Mutating a nanobody against a bacterial PIN domain protein

The surface this nanobody covers, on a bacterial PIN domain-containing protein, has roughly three parts. One is a helix bearing isoleucines and a lysine, with a second lysine just beyond it. Another is a loop that runs from an arginine through histidines and a glycine to a proline, and the third is a cluster of aspartates. None of these binders has been made or assayed, so all structures and effects on binding are computed.

Target sequence: MTAGSFLADTQIILWSIKDDPRLSEEHRAVLASDATVYASAASVWEIAIKRSIGKLDVPDDLPALLPRMQFQPLTITFQHAHVVGRLPRHHGDPFDRLLIAQAQVENLTILTADKQFALYDVALA

Starting nanobody: QVQLQESGGGLVQPGGSLRLSCAASGSIYSILIVGWYRQPPGKQREWVATIVLDIYTDYADSVKGRFAISRDNAKNTVYLQMNDLKPEDTAVYYCNAKEDGEHSWGQGTQVTVSS

Predicted starting complex, target first:
Amino acid sequence: MTAGSFLADTQIILWSIKDDPRLSEEHRAVLASDATVYASAASVWEIAIKRSIGKLDVPDDLPALLPRMQFQPLTITFQHAHVVGRLPRHHGDPFDRLLIAQAQVENLTILTADKQFALYDVALA
Amino acid sequence: QVQLQESGGGLVQPGGSLRLSCAASGSIYSILIVGWYRQPPGKQREWVATIVLDIYTDYADSVKGRFAISRDNAKNTVYLQMNDLKPEDTAVYYCNAKEDGEHSWGQGTQVTVSS
Repeated sequence: MTAGSFLADTQIILWSIKDDPRLSEEHRAVLASDATVYASAASVWEIAIKRSIGKLDVPDDLPALLPRMQFQPLTITFQHAHVVGRLPRHHGDPFDRLLIAQAQVENLTILTADKQFALYDVALA
Repeated sequence: QVQLQESGGGLVQPGGSLRLSCAASGSIYSILIVGWYRQPPGKQREWVATIVLDIYTDYADSVKGRFAISRDNAKNTVYLQMNDLKPEDTAVYYCNAKEDGEHSWGQGTQVTVSS
């Protein structure tokens, strides 16, 4: 049985790497299941920026780590980038807005604890 | 969690200018994305502007060309320069920062544009 397909927001990825207690039991269950959970190149980019300015302590080889943690890589396509411009302007976080666009185009449910995602027409868990 | 405090609001005539400040209790430099929002009388809060680091900015259509967001990491402050103010800009203005997946909001500063 194919379970639903999910897209993890950046903070869910970070909490997973650290096994952070703020990661909810519901999200832990999804991450431990047979469901497909994507990690977007947009999240890797956001993490790389934060690492480059000294604001995150994450493992050096994130692109190798994430597949070992069962995240599936999600590339950014022209369609993903194009759809961002059509999103309602509820906030200005460019990384979140790109994740929302990807989730809409790819019919993914976003795993997030961030209430700002609820302003958009996207499935959330 | 970072604490934010807005200041610089007040009463101004149409066409006037104000500069709002958002001061942070911790290092604002550690916070990648900071935004300004406003709540006009009787309306829901709406997005105004965002700054990523100290170089990428984006604005709501209604303020583009009139407002400018900036940040000064040494002073731990984000600014909103508001020019050519109009009565429809009347609102309580809030700054917002996201840290560790959680949003922090200031208490707000009132901007009133009236003749």

Numbering is sequential along each chain and follows no antibody scheme. All mutations are in the binder, and each mutant is built on and compared with the current lead, initially the starting nanobody.

T50L changes the binder's Thr50 in CDR2, which lies against target Gly92 and hydrogen bonds to its backbone. The mutation is predicted to be strongly deleterious. No reliable binding pose emerges, so the new contacts cannot be read, but leucine is larger and has no hydroxyl, and may fit poorly so near the target's main chain.

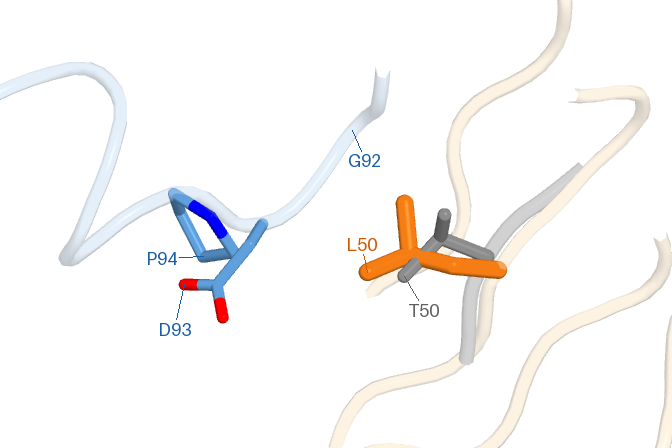
Close-up of T50L by target Gly92, Asp93 and Pro94, with the old side chain gray, the new one orange and target residues blue. In every panel, a dashed line is a polar contact in that particular model; only those that persist from model to model count as bonds in the text.

Y29E/S30N alters CDR1, where Tyr29 rests on target Ile53 and Lys55, and Ser30 also touches Lys55. The pair is predicted to be neutral, and the lead is unchanged. Glu29 only grazes Ile53, while Asn30 stays against Lys55. The binder's Leu53 gains contact with Ile53 and its His103 stops packing on target Asp114, so gains and losses may roughly cancel.

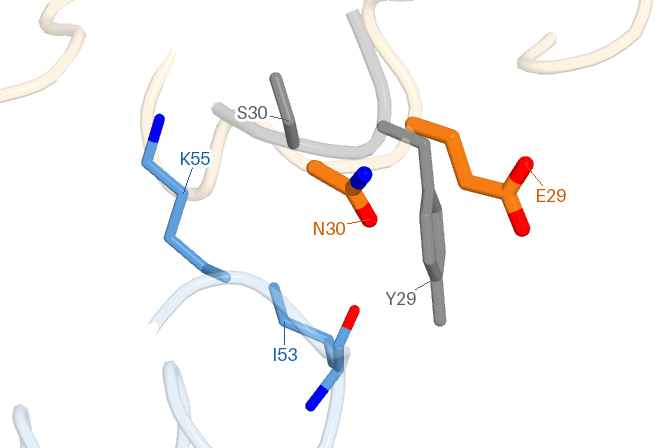
Close-up of Y29E/S30N with target Ile53 and Lys55.

L32F replaces a CDR1 leucine that touches target Lys50. This mutant is a better predicted binder and becomes the current lead. Phe32 keeps Lys50 and also reaches target Glu46, Ile49 and Phe95. The broad ring probably covers nonpolar surface, including the hydrocarbon stretch of the lysine, more fully than leucine can.

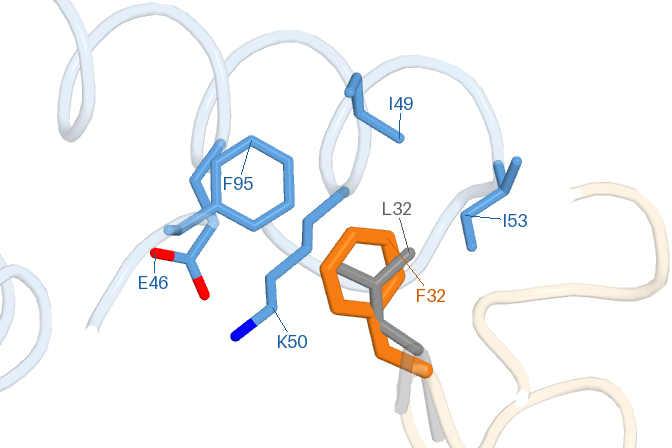
Close-up of L32F with target Glu46, Ile49, Lys50, Ile53 and Phe95.

S30E/D58Y changes Ser30, whose backbone now hydrogen bonds to target Lys55, and Asp58 in CDR2, which forms a salt bridge with target Arg89. The result is far inferior by the score, and the complex cannot be modelled with confidence. Tyrosine cannot make that salt bridge, which is a plausible cause, but the effects of the two mutations cannot be separated.

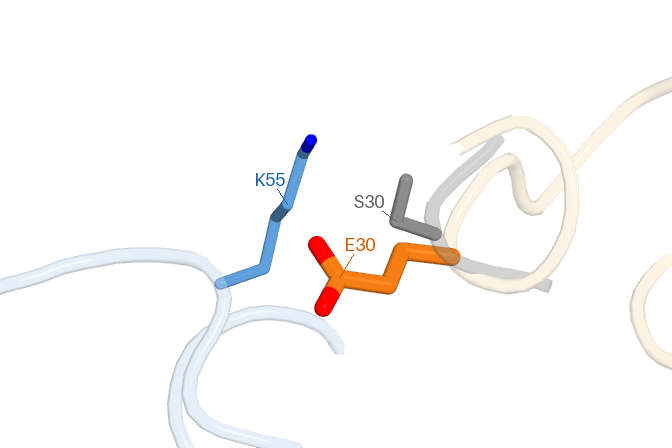
Close-up of S30E with target Lys55.

T50L is next made in the Phe32 lead, where Thr50 has the same packing and backbone hydrogen bond with target Gly92. It is a much poorer predicted binder. This time there is a pose to inspect: Leu50 touches target Gly92 and Asp93, but the hydrogen bond is gone. Nonpolar bulk seems a poor substitute for a small polar group here.

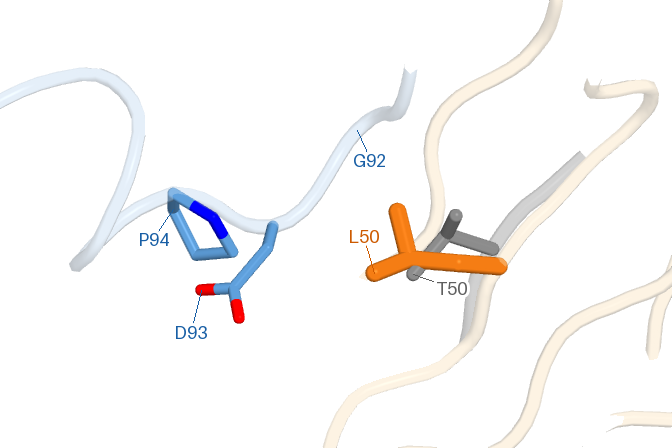
Close-up of T50L with target Gly92, Asp93 and Pro94.

I33L swaps a CDR1 isoleucine, lying against target Asp93, for its isomer. The mutation is predicted to be beneficial and joins L32F in the lead. Leu33 touches the same aspartate, so the contacts do not explain the gain. Moving the branch point away from the backbone may simply ease the local fit.

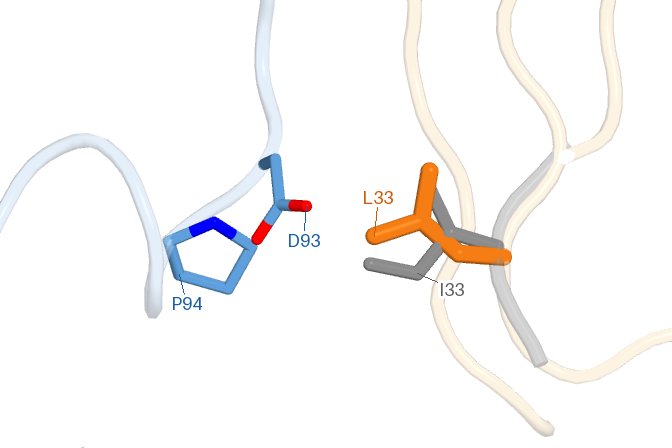
Close-up of I33L with target Asp93 and Pro94.

D58W puts tryptophan in place of the aspartate paired with target Arg89. By the score, this mutant is far inferior. Trp58 lies against target Arg89, Gly92 and Arg97, and the binder's Asp61 takes up a salt bridge with Arg89, while framework Tyr37 loses a hydrogen bond to target Gln116. Apparently neither the wider contact nor the substitute bridge makes up for an acid at position 58.

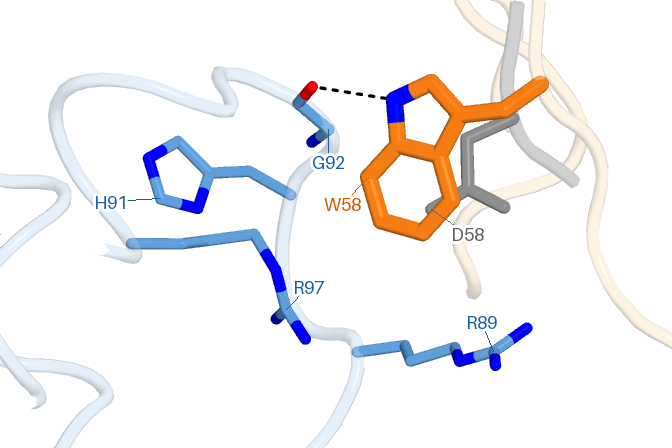
Close-up of D58W with target Arg89, His91, Gly92 and Arg97.

H103K changes a CDR3 histidine that hydrogen bonds to target Asp114 and sits against Asp114 and Gln116. The predicted effect is strongly deleterious. Lys103 looks well placed, with salt bridges to target Asp96 and Asp114 and a hydrogen bond to Gln116. However, the binder's Lys98, which served the Asp93, Asp96 and Asp114 cluster, loses Asp114 and picks up target Glu46. The two lysines may be competing for the same acids.

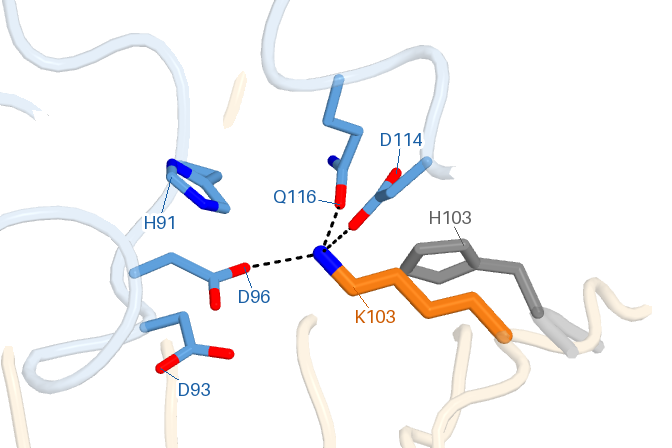
Close-up of H103K with target His91, Asp93, Asp96, Asp114 and Gln116.

H103Y gives the same histidine, bonded to target Asp114 and touching Gln116, a larger neutral ring. This mutant is a poorer predicted binder. Tyr103 retains only the contact with Gln116. It loses Asp114, and its longer, rigid side chain may be awkward to accommodate.

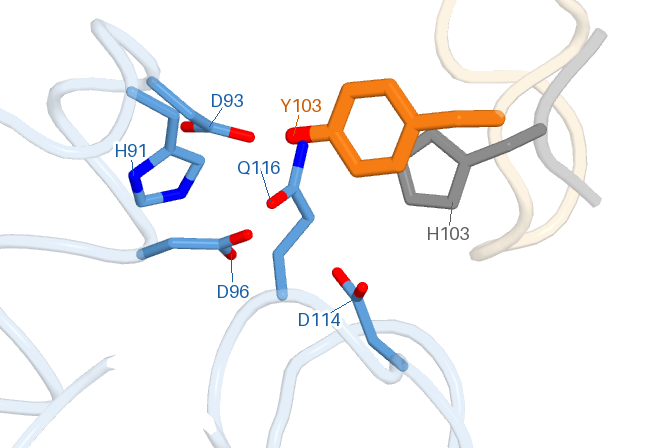
Close-up of H103Y with target His91, Asp93, Asp96, Asp114 and Gln116.

D58Q exchanges the acidic partner of target Arg89 for a neutral amide. The mutation is predicted to be deleterious, though less so than tryptophan. Gln58 hardly reaches Arg89, the binder's Lys64 now brings a like charge near that arginine, and Tyr37 again loses its bond to target Gln116. Polarity alone seems insufficient, suggesting that the negative charge matters.

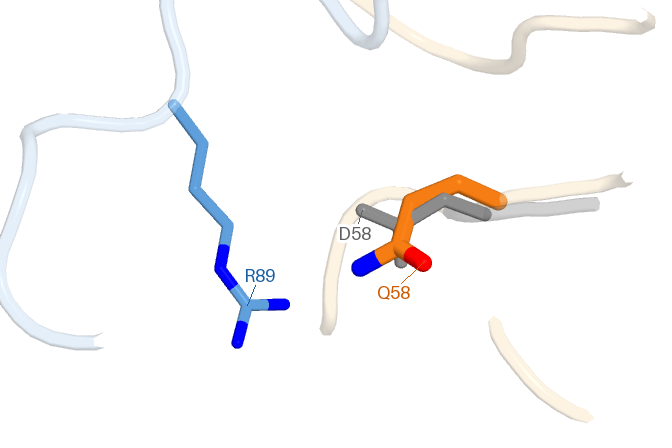
Close-up of D58Q with target Arg89.

G101L adds a side chain to a CDR3 glycine whose backbone hydrogen bonds to target Gln11. The mutant is markedly inferior by the score. Leu101 keeps the bond and adds packing with target Gln11 and Leu14, but other contacts go: the salt bridges from binder Lys98 to target Asp114 and from binder Glu99 to target Lys55, and the touch of Phe32 on Lys55. Making room for leucine probably shifts CDR3.

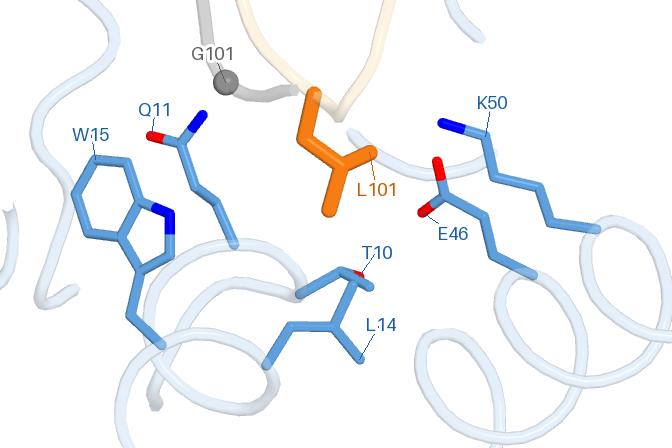
Close-up of G101L with target Thr10, Gln11, Leu14, Trp15, Glu46 and Lys50.

V52A trims a CDR2 valine that rests on target Pro94. Predicted binding is much poorer. Ala52 makes no consistent contact with the target, binder Phe32 leaves target Lys55, and binder Tyr37 loses its bond to target Gln116. The valine's methyl groups likely help seat the nanobody on the proline ring.

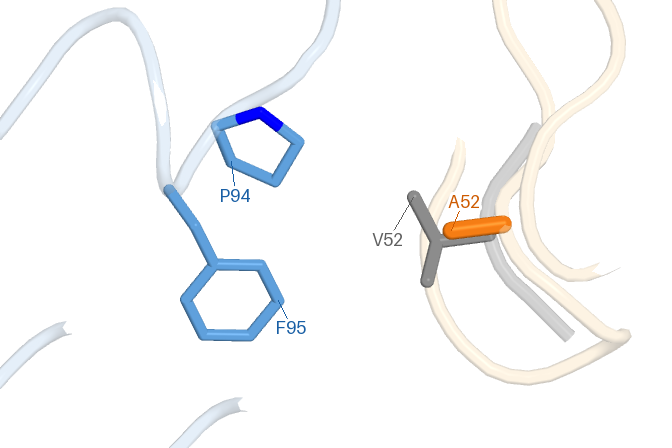
Close-up of V52A with target Pro94 and Phe95.

F32L restores the original leucine where Phe32 spans target Glu46, Ile49, Lys50, Lys55 and Phe95. The reversion is predicted to be highly deleterious. Leu32 touches only Lys50, as it did at the start. With Leu33 now alongside, this is a second background in which the ring's wider coverage appears valuable.

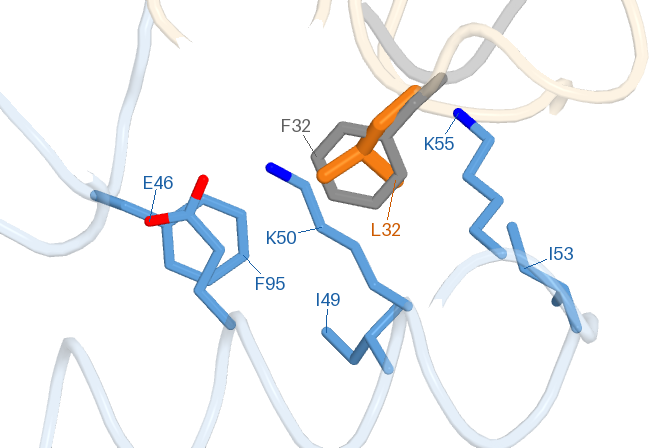
Close-up of F32L with target Glu46, Ile49, Lys50, Ile53, Lys55 and Phe95.

H103L places an aliphatic side chain where histidine bonds to target Asp114 and touches Gln116. The change is predicted to be neutral, and the lead keeps His103. Like tyrosine, Leu103 contacts only Gln116, so the contacts do not explain why the two fare differently. The bond to Asp114 seems dispensable, and modest size without a fixed positive charge may matter more.

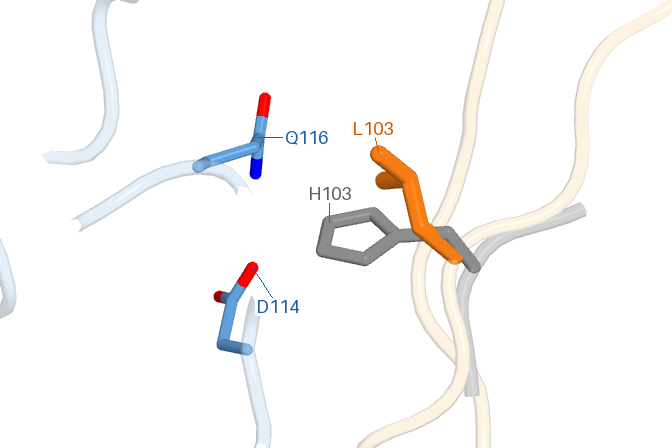
Close-up of H103L with target Asp114 and Gln116.

T50L is now made in the Phe32/Leu33 lead, in a comparison where Thr50 shows only packing against target Gly92. The mutant is far inferior by the score. Leu50 also touches Gly92, and binder Lys64 comes close to the like charge of target Arg89. With no hydrogen bond visibly lost, leucine's size or shape may be as much at fault as its missing hydroxyl.

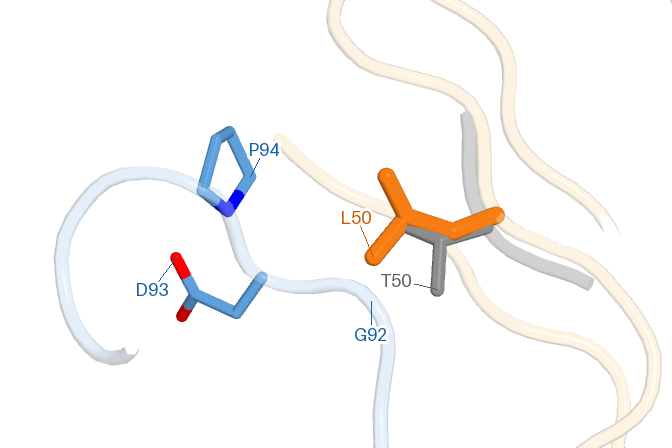
Close-up of T50L with target Gly92, Asp93 and Pro94.

L53F/E99D enlarges Leu53 in CDR2, which touches target Ile53, and shortens Glu99 in CDR3, which pairs with target Lys55. The double mutant is superior by the score and takes over as the current lead. Both new residues keep their partners. The binder's Tyr29 gains packing on target Ile53 and Gly54 and a hydrogen bond to the Ile53 backbone, while Phe32 loses target Glu46 and Tyr37 loses target Gln116. A closer fit at the end of this helix may explain the gain, but neither mutation can be credited alone.

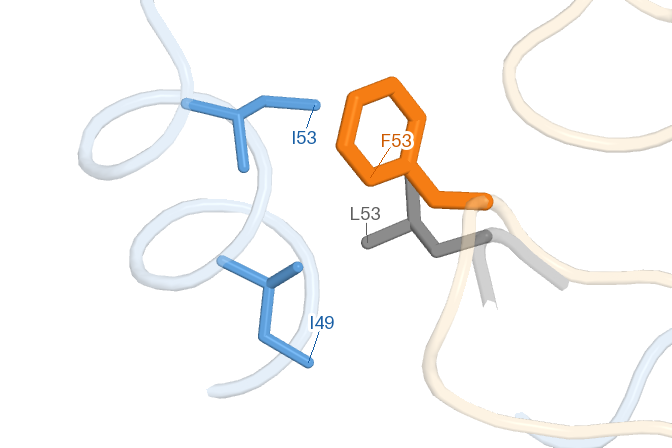
Close-up of L53F with target Ile49 and Ile53.

Y29S/I55T shrinks Tyr29, which covers target Ile53, Gly54 and Lys55 and hydrogen bonds to that stretch, and the binder's Ile55 in CDR2, which touches target Ile49. This is a far poorer predicted binder. Neither new residue holds a stable contact, and Phe32 loses target Lys55, although Tyr37 regains target Gln116. Reduced cover of the helix is the likely cause. Tyr29 was replaced at little cost in an earlier background, so the loss cannot be pinned on it alone.

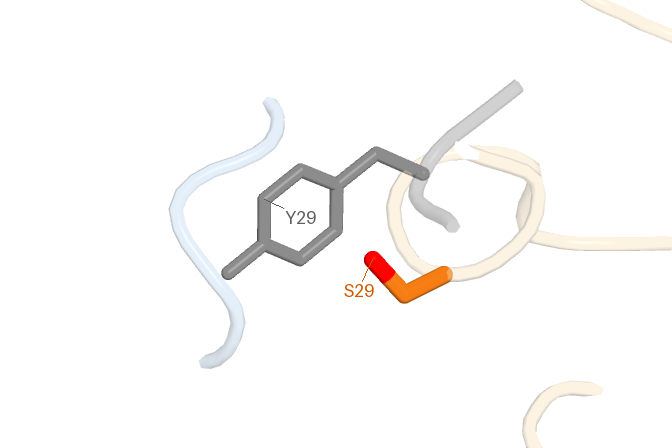
Close-up of Y29S, with the previous binder superimposed on the new pose.

T50Q offers a longer polar side chain where Thr50 packs on target Gly92 and bonds to its backbone. It is predicted to be severely deleterious, and no dependable pose is found. Glutamine can donate hydrogen bonds yet fails as leucine does, which suggests that there is little room beyond a threonine.

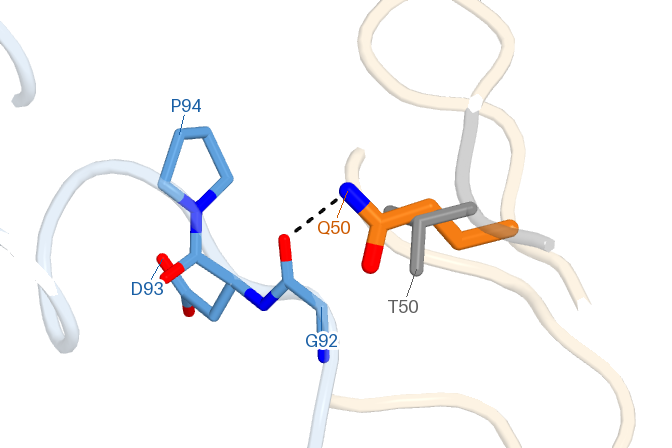
Close-up of T50Q with target Gly92, Asp93 and Pro94.

The best design overall is L32F/I33L/L53F/E99D, a far better predicted binder than the starting nanobody, with a confidently modelled interface.

Its sequence: QVQLQESGGGLVQPGGSLRLSCAASGSIYSIFLVGWYRQPPGKQREWVATIVFDIYTDYADSVKGRFAISRDNAKNTVYLQMNDLKPEDTAVYYCNAKDDGEHSWGQGTQVTVSS

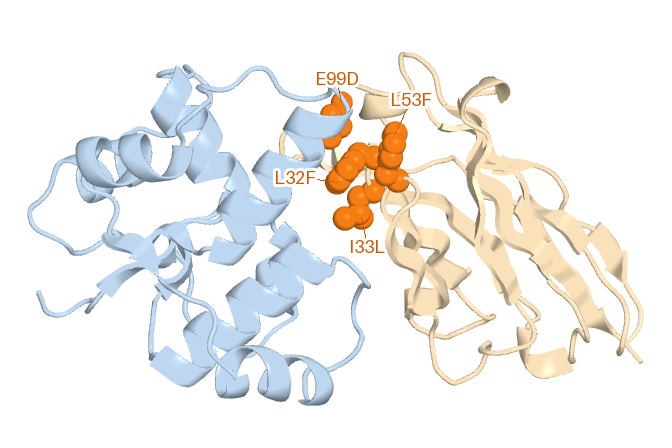
The whole final complex, with the target pale blue, the binder pale orange and side chains that differ from the start shown as orange spheres.

On the target helix carrying Ile49, Lys50 and Ile53, the predictions favor broad nonpolar cover from the binder, most clearly phenylalanine at 32, accompanied by Tyr29, Phe53 and Ile55. Along the target's Arg89 to Pro94 stretch they favor a close fit: a small threonine at 50 against Gly92, valine at 52 on Pro94 and leucine at 33 on Asp93. The binder's Trp47 and Tyr56 also lie here but were never varied.

Among the charges, the predictions favor an acid at binder position 58 facing target Arg89. The best model also pairs binder Asp99 and Asp100 with target Lys55 and Arg22, and sets the unvaried Lys98 among the target's aspartates. Glycine suits position 101, and either histidine or leucine suits 103. The changes to avoid are added bulk at 50 or 101, smaller side chains at 32 or 52, shrinking 29 and 55 together, loss of the charge at 58, and lysine or tyrosine at 103. New contacts that displace existing salt bridges tend to come with poorer predicted binding.